Variants of a minibinder against a Bacillus YopX family protein

The target is a YopX family protein from Bacillus, with this sequence: MNTAYRVWDGEQMHYWDDKGISLEIKGIEWVLWRDDGDGGRVKIAESHEEDTALMWGAGVKDKNRKEIYVADIAGGERYNYRWFNVLIKFGEYEQDASGGEYSGSECIGFYAEAIDPEERDEFGCRVIQEYERQESLLEFTGVEVIGNAYQNPEMLGGAAE

The starting binder, which serves as the first reference, is: SRIEIIIINTNEDGTENILTWIFEDDPELSGEDKAENEMLERMGLAMAMRGAEAGMEVNMRFQ

Structure prediction before any mutation:
Amino acid sequence: MNTAYRVWDGEQMHYWDDKGISLEIKGIEWVLWRDDGDGGRVKIAESHEEDTALMWGAGVKDKNRKEIYVADIAGGERYNYRWFNVLIKFGEYEQDASGGEYSGSECIGFYAEAIDPEERDEFGCRVIQEYERQESLLEFTGVEVIGNAYQNPEMLGGAAE
Amino acid sequence: SRIEIIIINTNEDGTENILTWIFEDDPELSGEDKAENEMLERMGLAMAMRGAEAGMEVNMRFQ
Repeated sequence: MNTAYRVWDGEQMHYWDDKGISLEIKGIEWVLWRDDGDGGRVKIAESHEEDTALMWGAGVKDKNRKEIYVADIAGGERYNYRWFNVLIKFGEYEQDASGGEYSGSECIGFYAEAIDPEERDEFGCRVIQEYERQESLLEFTGVEVIGNAYQNPEMLGGAAE
Repeated sequence: SRIEIIIINTNEDGTENILTWIFEDDPELSGEDKAENEMLERMGLAMAMRGAEAGMEVNMRFQ
């Protein structure tokens, strides 16, 4: 994990190292500021606004040396060269799901969630195994960021119209 | 108790990017809210450590 973050303000993405950007966090509330050029600051976005989001950097880069953030959409490659799209998340997740009571508090961190967990190949076989629905980012041999949920919402679900 | 974390990245042109993070105990928190608050605190402390390792200015205050 590093100090990288980005904020979606509803129209544009702002990165932690853009000139003049500062972030203030108290509890679950946050405010993004930008320098106004006169020694003051203007508010760019805040947690209470509709369609805003704060996204943490995972502290790892994809195969093209691109920093990976929460809400990134990426293609994941496993040791068996299976390729499926994932959404990068941070929080509690279950690894090796069992179907019993919660073991989700056993894993906390950055993880990849299969975007289409019911995907099937041309022969009708599932592409994604149950344990691949949510996995630590460390389980992938290669990751390529292809978009994110805010700039590329169409990549999240053929279910919408 | 209260923890304030300020992380400052200074760019080559002398400008700064400032991350300020405040954690306060709330004895009325329970369940999911308490778990979320604890997770955010761990994240902030981890980011402070990484900022310091990267040579950023990190200021921390405890009460």

Every structure described here, and every gain, loss or tie in binding, is a computational estimate rather than a measurement.

The first variant makes the changes N17K and I18L in the binder's second strand, and it loses heavily to the reference on predicted affinity. In the reference, Asn17 hydrogen-bonds to the backbone of target Trp16, Asp18 and Ile21, while the Ile18 backbone bonds to target Ser22 and Leu23. The variant cannot be placed reliably on the target. Lysine may be too long to replace the compact amide, though either change could be responsible.

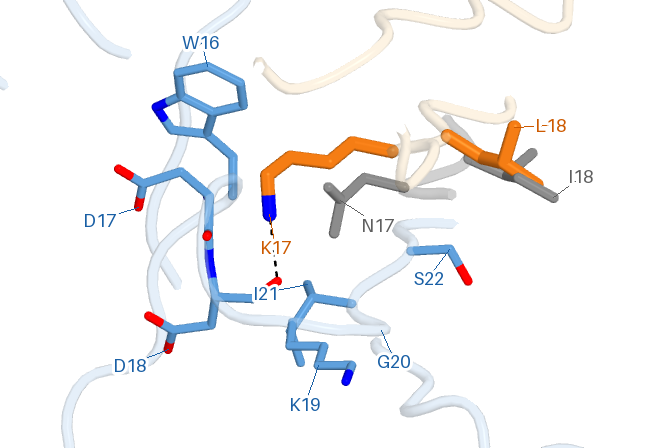
N17K and I18L beside target Trp16 through Ser22, with old side chains in gray, new ones in orange and target residues in blue. Only one of the repeated predictions is pictured each time, with dashes for its possible hydrogen bonds; some don't hold up in repeat predictions, and the text doesn't count them.

With N17E and T20Y, the binder is expected to bind far less tightly. Thr20 in the reference pairs its backbone with target Leu23 and Ile25 and rests against target Glu24. No dependable complex emerges, but glutamate at 17 is a plausible problem, since its carboxylate cannot donate hydrogen bonds to backbone carbonyls.

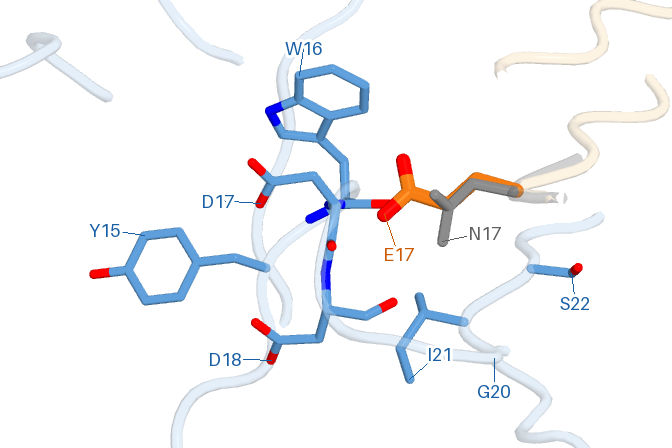
N17E overlaid on the reference pose, near target Trp16, Asp18 and Ile21.

In simulations of the complex, the variant with L19I and M39I is predicted to bind about as favorably as the reference. Strand residue 19 trades target Leu23 and Ile25 for Tyr5, and helix residue 39 keeps target Phe90 while leaving Gly91. Both sites seem to tolerate these hydrophobic swaps, but neither change is kept.

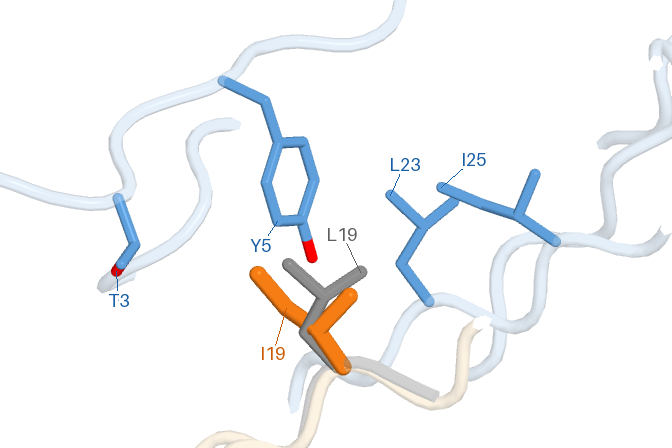
L19I among target Thr3, Tyr5, Leu23 and Ile25.

Against the reference, the variant with L19M and W21E loses by a wide margin on computed affinity. Leu19 and Trp21 normally cover a hydrophobic patch of target Leu23, Ile25 and Trp56. The variant's position is uncertain, but putting a charge against that patch is probably costly.

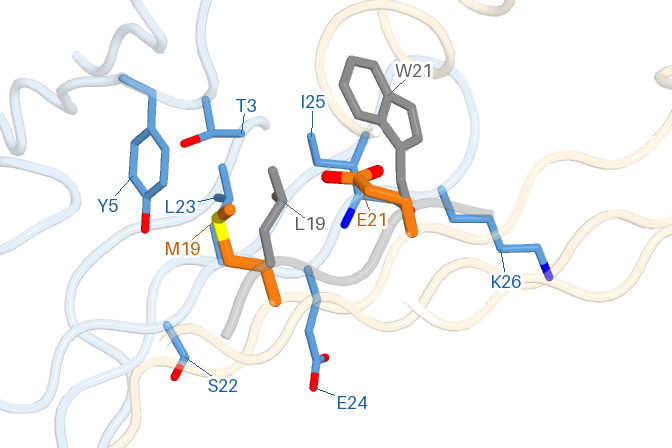
L19M and W21E overlaid on the reference pose, along target Ser22 through Lys26.

With I22M and N37Q, the binder is expected to bind more tightly. Met22 preserves the backbone bonds to target Ile25 and Gly27 and the contact with Lys26. In the helix, Gln37 settles against target Gly27, which the shorter asparagine only grazes. Binder Asp33 and Met43 also reach target Ile28 and Phe110, respectively. A closer helix fit may explain the gain, though the changes are not tested apart. This variant becomes the reference.

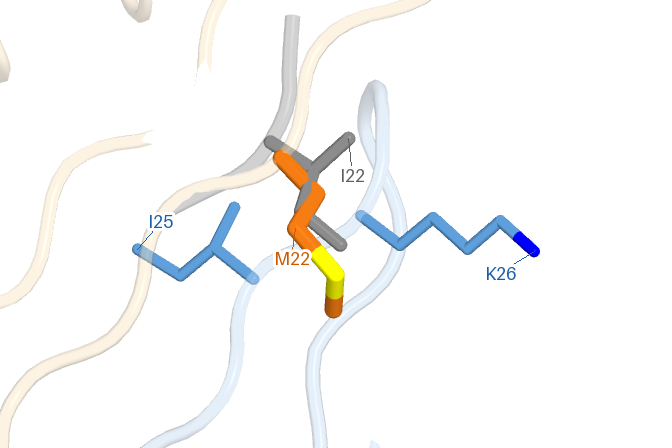
I22M beside target Ile25 and Lys26.

In the modelled complex, the variant with D13N and I18K binds far less favorably than the reference. Loop residue 13 gives up its charge and a marginal contact with target Lys19. Lys18 still pairs with target Leu23, but its backbone bond to target Ser22 is gone. Losing a β-branched residue may loosen the strand.

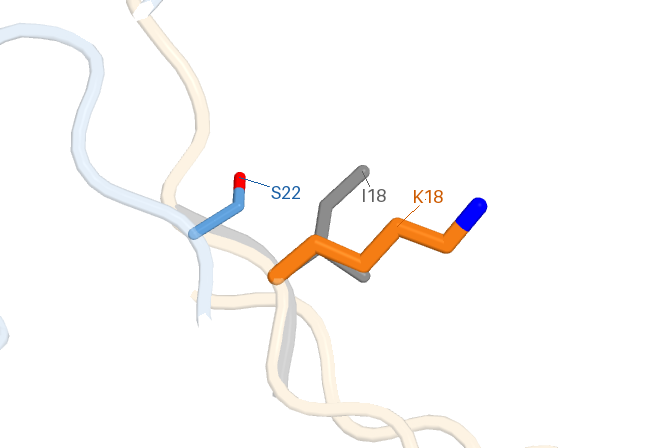
I18K next to target Ser22.

The variant with F23M and L40Q loses to the reference on predicted affinity. Phe23 lies against target Gly27, whereas Met23 makes no lasting contact. Leu40 meets target Ile28 and Trp56, whereas Gln40 only brushes Gly27 and Ile28. The loss of nonpolar packing is a likely cause.

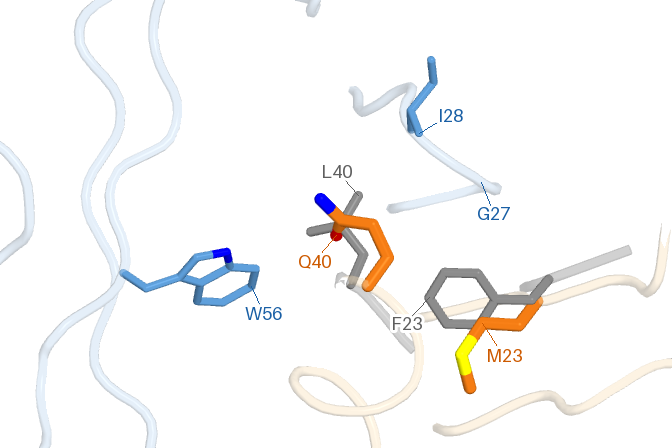
F23M and L40Q near target Gly27, Ile28 and Trp56.

With N17R and M43V, binding is expected to be much weaker. The changes remove both the amide that holds the target's loop and the methionine that spans target Trp56, Phe90 and Phe110. No trustworthy pose results, so it is only an inference that arginine is too bulky or valine too short.

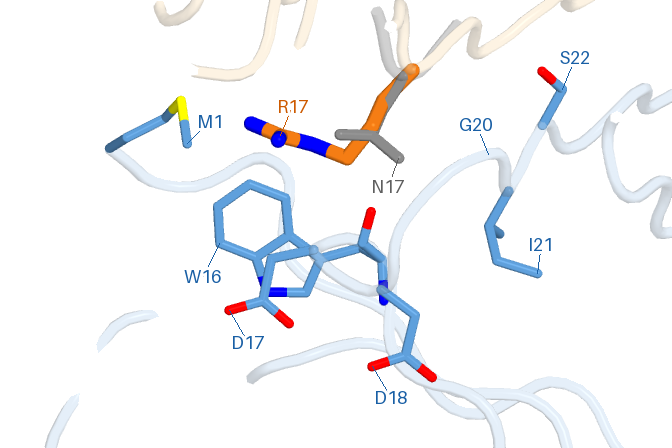
N17R near target Trp16, Asp18 and Ile21.

Simulated with the target, the variant with N17D and L40P is predicted to bind far less favorably than the reference, and its placement is unresolved. Aspartate matches asparagine in size but lacks its hydrogen-bond donor, and it would sit near target Asp17 and Asp18. Proline may also distort the helix where Leu40 meets target Ile28 and Trp56.

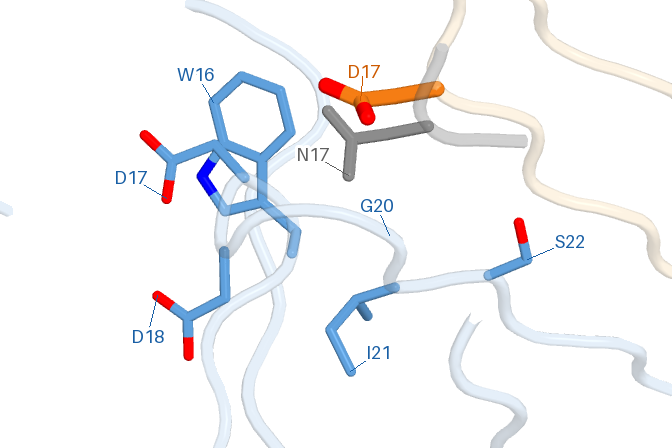
N17D overlaid on the reference pose, by target Trp16, Asp17 and Asp18.

Against the reference, the variant with E36Q and L40M roughly ties on predicted affinity. Gln36 touches target Ile28 as glutamate does, suggesting that the charge is dispensable. Met40 keeps target Trp56 and exchanges Ile28 for Ile25, so it remains on a hydrophobic surface. The reference stays as it is.

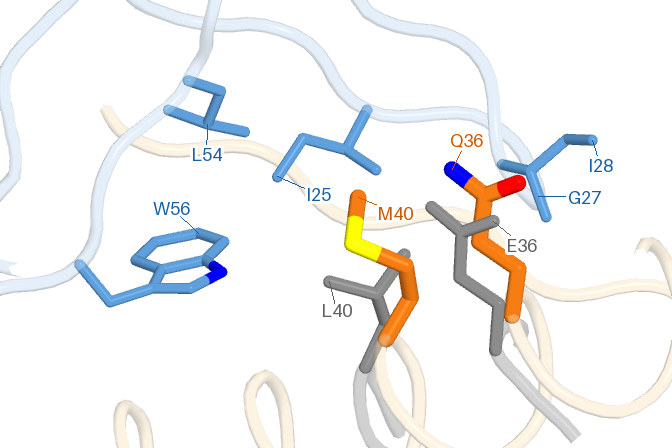
E36Q and L40M with target Ile25, Ile28 and Trp56.

With I18N and M39L, the binder is expected to bind far less tightly. Asn18 retains the backbone bonds to target Ser22 and Leu23, but Leu39 only skims target Phe90, where Met39 makes firm contact. Binder Asn17 and Met56 also lose touch with target Asp17 and Trp16, respectively. These shifts do not fully explain so large a drop, and asparagine's low preference for strands may contribute.

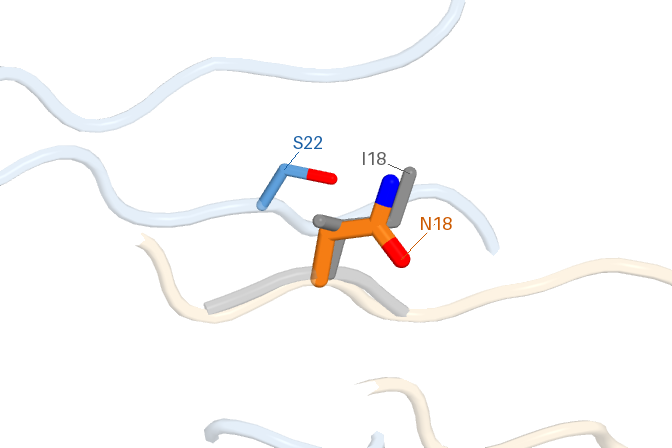
I18N next to target Ser22.

In simulations, the variant with N11L and R50A is predicted to bind more favorably than the reference. Asn11, in the first strand, has no stable partner on the target, while Leu11 lies against target Lys19, as binder Thr15 now does too. Asn17 adds a hydrogen bond to the backbone of target Gly20. In the helix, Ala50 touches target Asn2, where arginine reaches Met1. A snugger hold on the target's loop is a plausible reason, although either change could contribute. Both are carried forward.

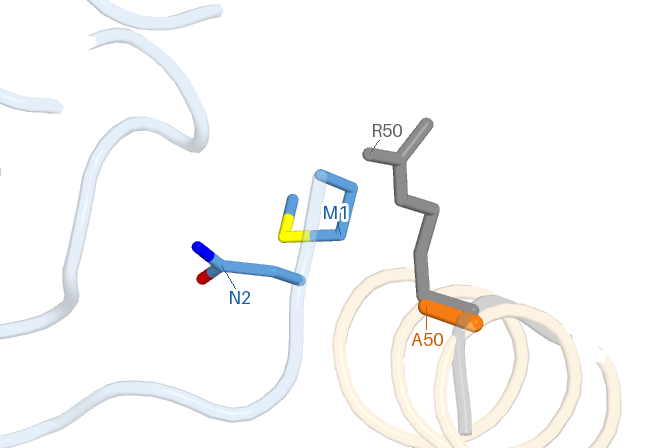
R50A beside target Met1 and Asn2.

Against this new reference, the variant with L19K and W21F loses heavily on computed affinity. Leu19 covers target Leu23 and Trp21 covers target Ile25 and Trp56, but their replacements yield no credible complex. A charge on this hydrophobic patch, a smaller ring, or both could be at fault.

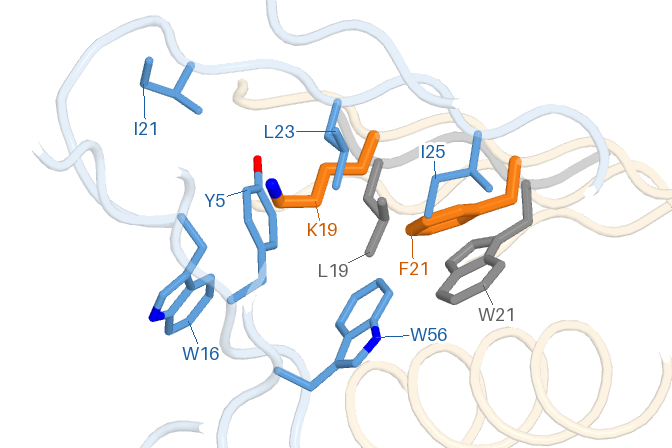
L19K and W21F overlaid on the reference pose, with target Leu23, Ile25 and Trp56.

With F23W and L40A, the binder is expected to bind less tightly. Despite its size, Trp23 hardly reaches target Gly27, against which Phe23 sits well. Ala40 loses the leucine's contacts with target Ile28 and Trp56, which fits a need for a sizeable nonpolar side chain there.

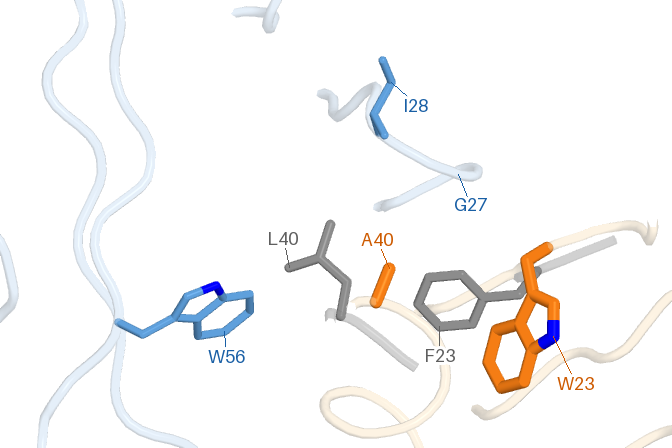
F23W and L40A near target Gly27, Ile28 and Trp56.

In the modelled complex, the variant with L11F and N17H binds far less favorably than the reference. Residue 11 moves from target Lys19 to Asp17. His17 keeps the bonds to the backbone of target Trp16 and Asp18 but loses those to Gly20 and Ile21. Nearby, binder Asn9 leaves target Trp16, and Ile18 loses its bond to target Ser22. The larger rings appear to fit this loop poorly.

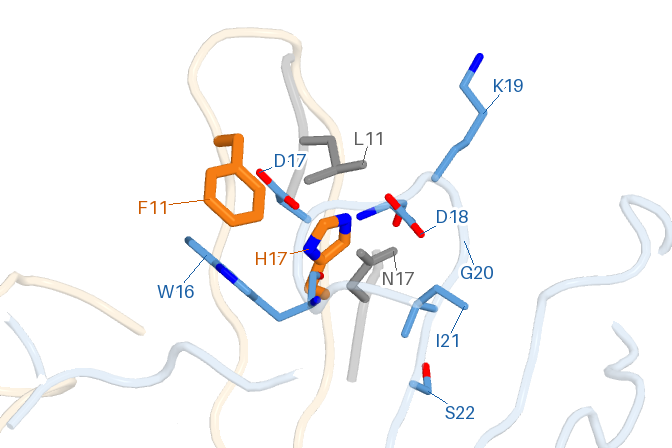
L11F and N17H beside target Trp16 through Ser22.

The variant with M22D and D33E wins over the reference on predicted affinity. Asp22 keeps the backbone bonds to target Ile25 and Gly27 and touches target Lys26, which Met22 no longer does in the reference. The opposite charges may help, although no salt bridge appears. The longer Glu33 rests against target Ile28, which Asp33 now only grazes. Their separate contributions are unknown, and both changes are kept.

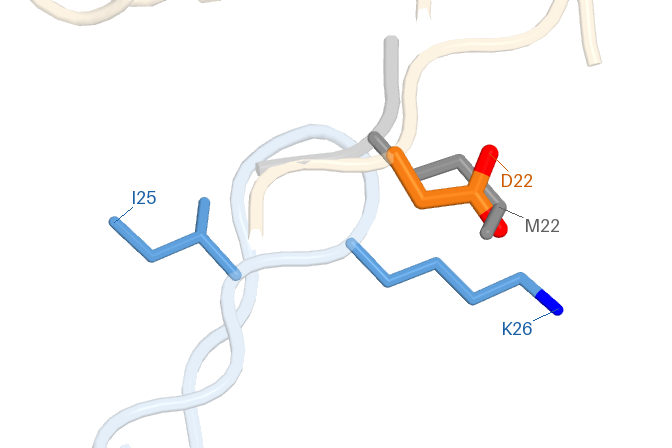
M22D beside target Ile25 and Lys26.

This last variant is the best overall and is predicted to bind far better than the start, from which it differs by N11L, I22D, D33E, N37Q and R50A. Its sequence is: SRIEIIIINTLEDGTENILTWDFEDDPELSGEEKAEQEMLERMGLAMAMAGAEAGMEVNMRFQ

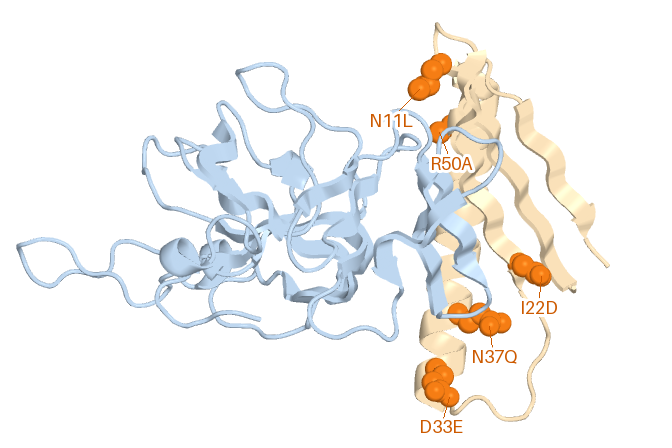
The final complex, with the target in pale blue, the binder in pale orange and the side chains that differ from the start as orange spheres.

For this target, the predictions favor a binder strand whose residues 18, 20 and 22 pair with the backbone of target Leu23, Ile25 and Gly27, with Asn17 bonding to the target's backbone from Trp16 to Ile21. They favor β-branched isoleucine at 18, leucine or isoleucine at 19, and tryptophan at 21 over target Ile25 and Trp56, followed by aspartate near target Lys26 and phenylalanine on target Gly27. On the helix, they prefer methionine or isoleucine at 39, leucine or methionine at 40 and methionine at 43, covering the surface around target Trp56 and Phe90. Binder Leu11, Glu33, Gln37 and Ala50 supply contacts around the edges.

The predictions argue against replacing Asn17 or Ile18, putting a charge at 19 or 21, or placing a small, polar or helix-breaking residue at 40. Because every variant carries a pair of changes, each of these single-position preferences remains an inference.